Engineer: The target is a Nudix hydrolase domain-containing protein from Bacilli.

Target sequence: MFIVNVEAAINHEGKWLVIERSQKEEHAGGMLSLVGGTVELGQQPVEILESNLKREVLEEVDVEIKNVNYLYSSAFVTDKNEHVLNIVFLCEYKSGIAYPKSPDEVEDVKWMSSDQIERHSKAPVYLKESIKQAELKISLTR

Starting nanobody, numbered sequentially along the chain: QVQLVESGGGLVQPGRSLRLSCAASGYDIDGALVAWYRQAPGKQRELVASIFFDGSTNYADSVKGRFTISRDNGKNTVYLQMNSLKPEDTAVYYCNVGGGKYWGQGTQVTVSS

Analyst: The structures and every shift in binding, up or down, come from computation, with no measurement to confirm them.

Engineer: What does F53L do in the nanobody's CDR2?

Analyst: Predicted affinity falls sharply. F53 rests against the target's H12, K15 and W111, all on strands. The leucine variant cannot be placed reliably, so its contacts are unknown, but a smaller side chain without a flat ring probably covers that patch less well.

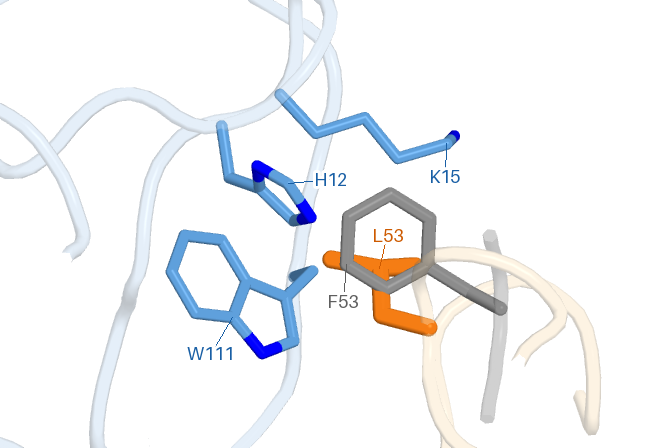
F53L laid onto the earlier design's pose beside target H12, K15 and W111, with the old side chain gray, the new one orange and target residues blue. In every panel, a dashed line is a polar contact in that particular model; a bond that most other predictions lack is treated as absent in the text.

Engineer: And D54Y, next door?

Analyst: Predicted binding is weaker. D54 hydrogen-bonds to the target's H12, though it also sits near the like-charged E13. Tyrosine removes that repulsion, yet the variant has no dependable pose. I infer that the short side chain and its hydrogen bond are worth more than relief from the charge.

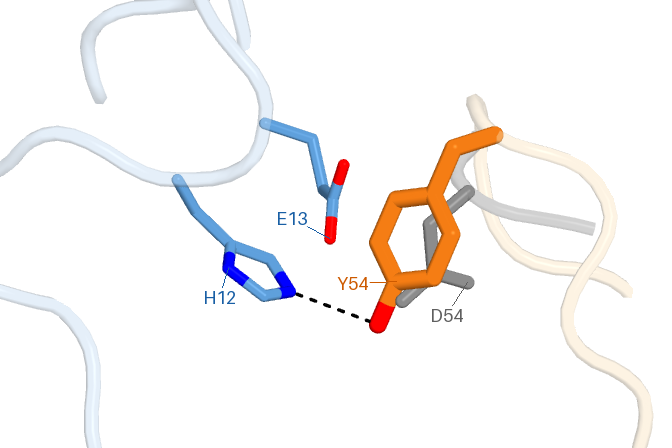
D54Y with target H12 and E13.

Engineer: How does F53W fare?

Analyst: There is a large drop in predicted affinity, and the binding geometry becomes uncertain. Tryptophan is aromatic but may be too bulky for the space by the target's H12, K15 and W111. With leucine also losing, the site seems to suit phenylalanine's particular size and shape.

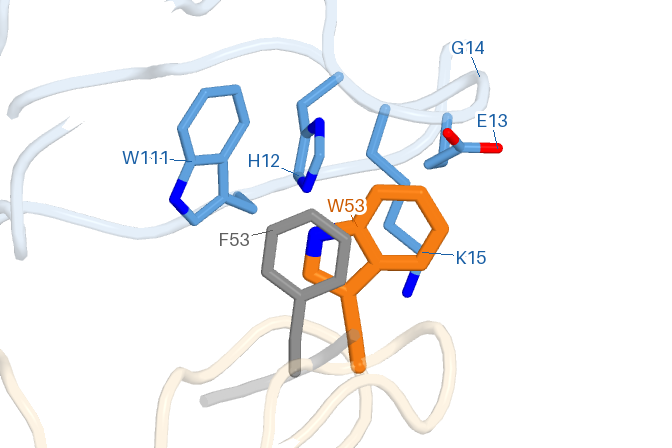
F53W with target H12, E13, G14, K15 and W111.

Engineer: What about G98F in CDR3?

Analyst: It weakens predicted binding. G98 only grazes the target's P100 and D108, and the model cannot settle on a pose with phenylalanine there. The ring may lack room, or the loop may need glycine's flexibility.

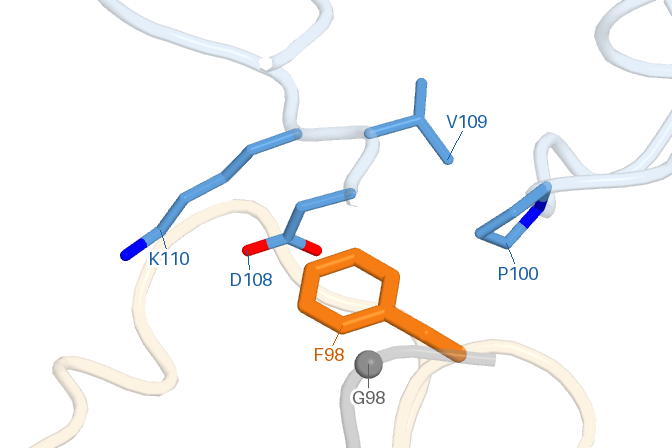
G98F with target P100, D108, V109 and K110.

Engineer: What happens with F52Y in CDR2?

Analyst: Predicted affinity is essentially unchanged, so the working design is still the starting one. F52 lies against the target's I97 and W111. Tyrosine keeps both contacts and adds hydrogen bonds to W111 and the backbone of A98. Those may merely repay the cost of taking a hydroxyl out of water.

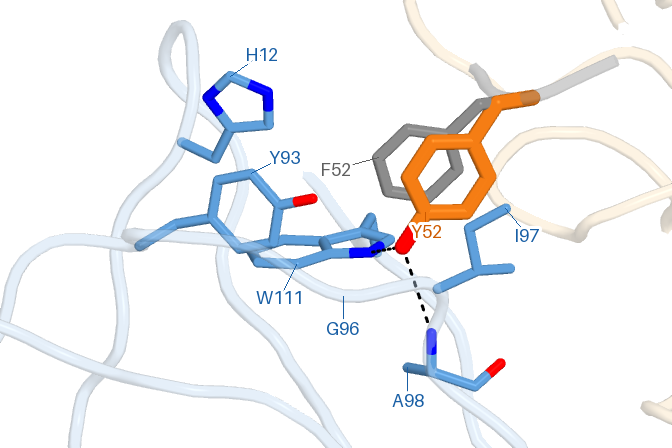
F52Y with target H12, Y93, G96, I97, A98 and W111.

Engineer: How about Y27T in CDR1?

Analyst: Predicted affinity falls. Y27 only brushes the target's D108 and K110 in this design, so its contacts hardly explain the loss, and the threonine variant gives no trustworthy pose. The ring might help support the loop's shape.

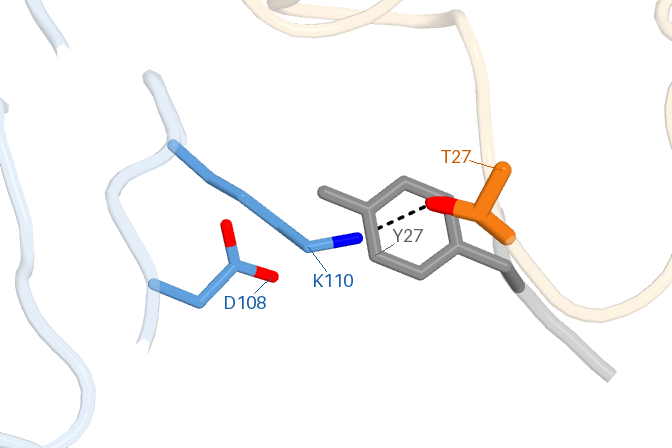
Y27T with target D108 and K110.

Engineer: What does D30K do in the same loop?

Analyst: Binding is predicted to be much weaker. D30 forms a salt bridge with the target's K15. The variant's placement is unresolved, but lysine would replace that attraction with two positive charges side by side, a likely reason for the loss.

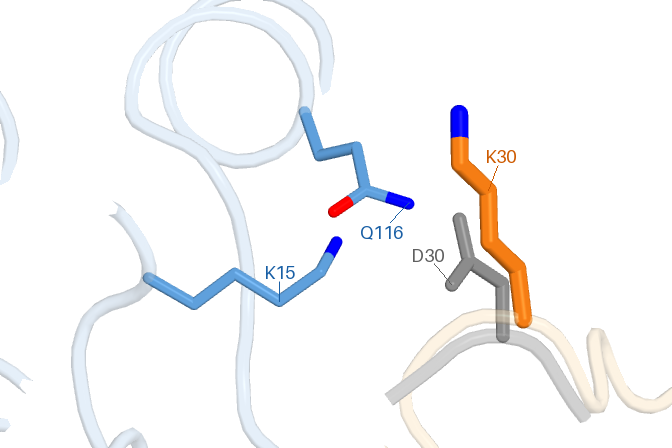
D30K laid onto the earlier design's pose, with target K15 and Q116.

Engineer: And D28S?

Analyst: Predicted binding stays about level, and the edit is not carried forward. D28 hydrogen-bonds to the target's K110 through its backbone, which serine does too, so the side chain appears to matter little. The nanobody's Y27 also settles against K110, without a clear benefit.

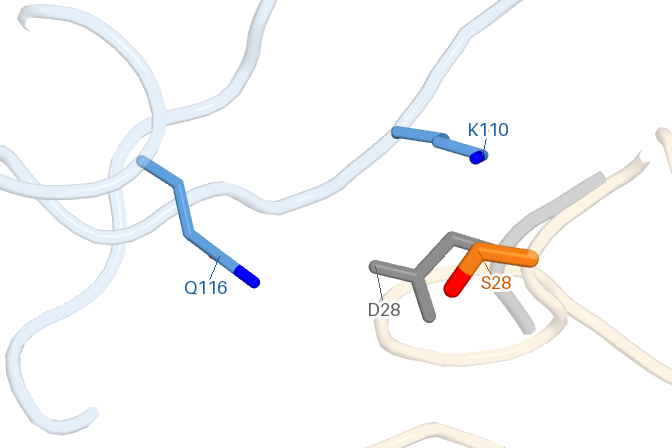
D28S with target K110 and Q116.

Engineer: What comes of D30E?

Analyst: Predicted affinity goes down. Glutamate keeps the charge that pairs with the target's K15 but is one carbon longer, and no reliable pose emerges. Taken with the lysine variant, this suggests the position needs both a negative charge and aspartate's short reach.

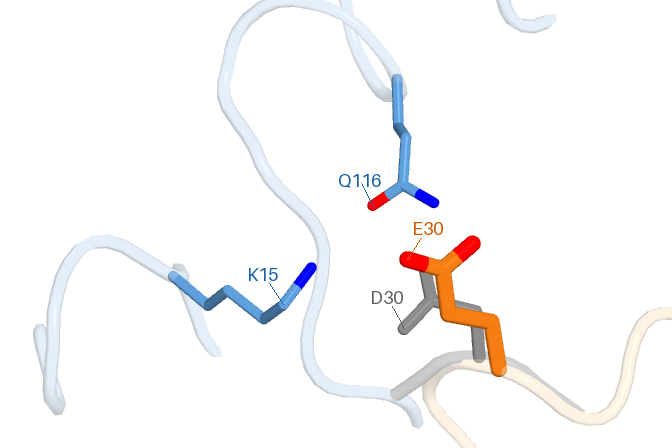
D30E with target K15 and Q116.

Engineer: What about F52M?

Analyst: Predicted affinity rises substantially, and this variant becomes the working design. Methionine keeps the contact with the target's I97 but gives up the one with W111, while the nanobody's A32 now nestles against K110. A flexible hydrophobic chain may let the loops seat better than either aromatic ring does. Tyrosine added contacts here without a gain, so more contacts need not mean a better fit.

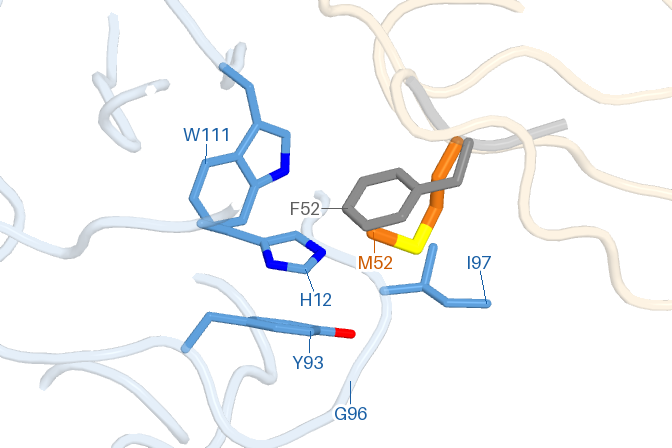
F52M with target H12, Y93, G96, I97 and W111.

Engineer: On that background, what does A32Y do in CDR1?

Analyst: It makes predicted binding far weaker. The methyl group of A32 sits against the target's K110, and with tyrosine the complex cannot be modelled with confidence. There is probably too little space for a ring.

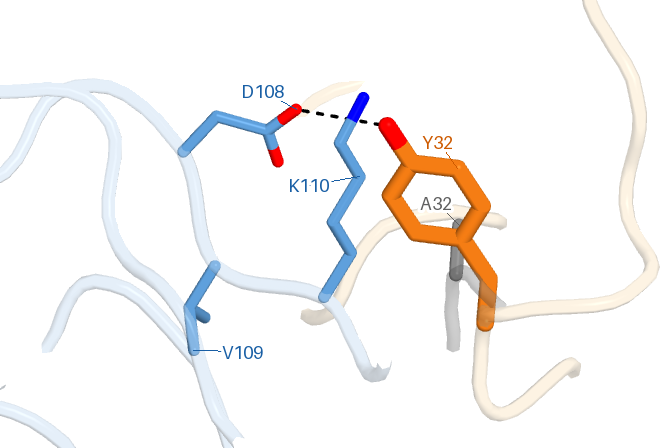
A32Y with target D108, V109 and K110.

Engineer: And D54R?

Analyst: Predicted affinity falls steeply. Arginine could in principle pair with the target's E13, but it replaces the aspartate that hydrogen-bonds to H12, and the resulting pose is uncertain. Both larger replacements lose, which suggests that the fit to H12 matters more than the nearby charge.

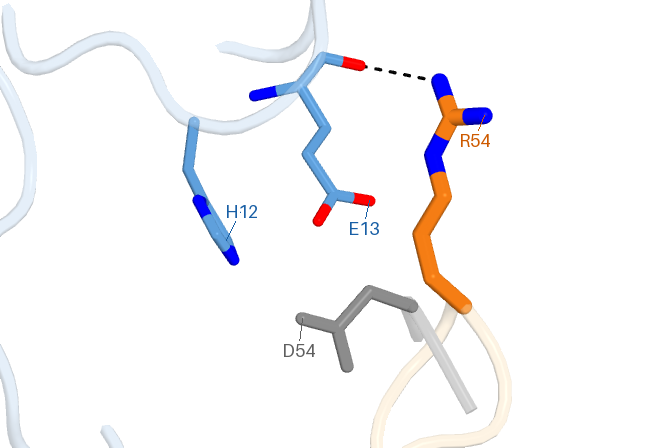
D54R with target H12 and E13.

Engineer: How does Y27H turn out?

Analyst: Predicted binding is much weaker. In the working design, Y27 now hydrogen-bonds to the target's D108 and lies against both D108 and K110. Histidine makes only glancing contact with them, probably because it is too short to stand in for tyrosine's ring and hydroxyl.

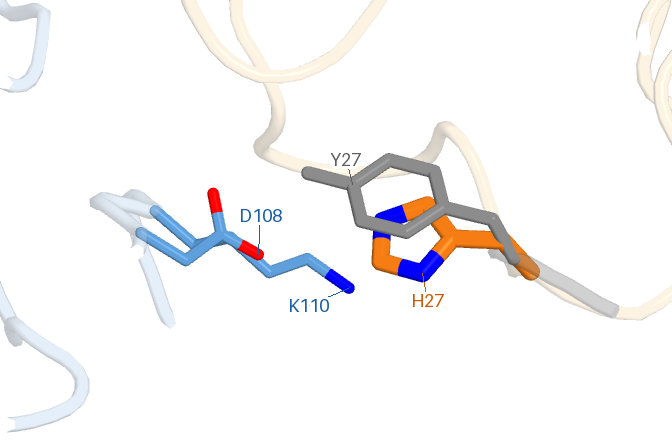
Y27H with target D108 and K110.

Engineer: What about Y27R?

Analyst: It lowers predicted affinity. Arginine forms a salt bridge with the target's D108, but tyrosine's packing disappears. So do the nanobody's D28 backbone bond to K110, the A32 contact with K110 and the M52 contact with I97. Alongside threonine and histidine, this suggests that tyrosine helps hold the surrounding interface in position.

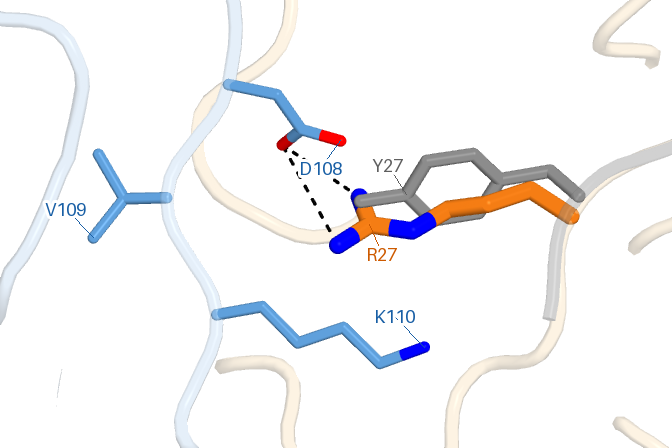
Y27R with target D108, V109 and K110.

Engineer: What does K101R do in CDR3?

Analyst: Predicted binding is stronger, and the edit joins the working design. K101 lies against the target's E107 and D108 but forms a salt bridge only with E107. Arginine keeps that packing and bridges to E20, E107 and D108. Its broad guanidinium group can donate hydrogen bonds in several directions, which likely suits this acidic cluster.

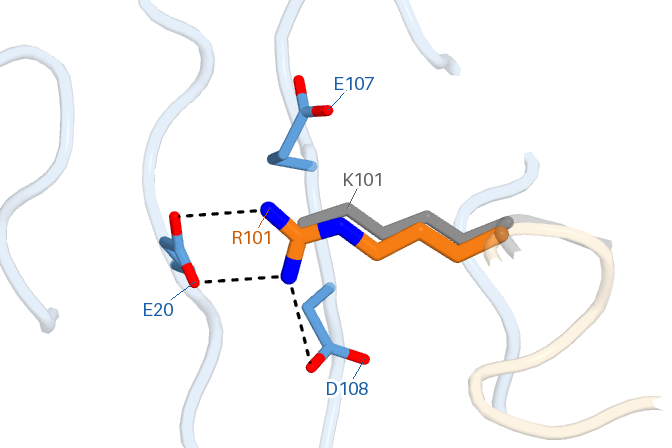
K101R with target E20, E107 and D108.

Engineer: Which design comes out best overall?

Analyst: The one carrying F52M+K101R. Its predicted binding is far stronger than the starting nanobody's, though confidence in the modelled interface is only moderate.

Final sequence: QVQLVESGGGLVQPGRSLRLSCAASGYDIDGALVAWYRQAPGKQRELVASIMFDGSTNYADSVKGRFTISRDNGKNTVYLQMNSLKPEDTAVYYCNVGGGRYWGQGTQVTVSS

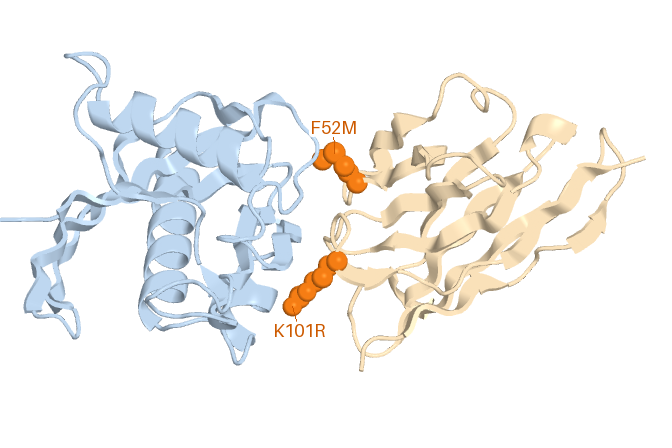
The whole final complex, with the target pale blue, the binder pale orange and the side chains that differ from the start as orange spheres.

Engineer: So what does this target want from a binder?

Analyst: In CDR1, the predictions favor tyrosine at 27 against the target's D108 and K110, a small residue at 32 beside K110, and aspartate at 30, which pairs with K15 and in the final model also hydrogen-bonds to Q116. The nanobody's D28 and G31 make backbone hydrogen bonds to target K110 and W111 respectively, and position 28 tolerates serine.

In CDR2, they favor flexible methionine at 52, which shares the target's I97 with the nanobody's L33. Phenylalanine at 53 covers target H12, E13, K15 and W111, and aspartate at 54 bonds to H12. In CDR3, they favor arginine at 101, facing the target's acidic E20, E107 and D108.

They argue against bulky side chains at nanobody positions 32, 54 and 98, a smaller or larger one at 53, and a longer or positive one at 30. They also discourage adding a hydrogen bond or salt bridge at the expense of the surrounding fit.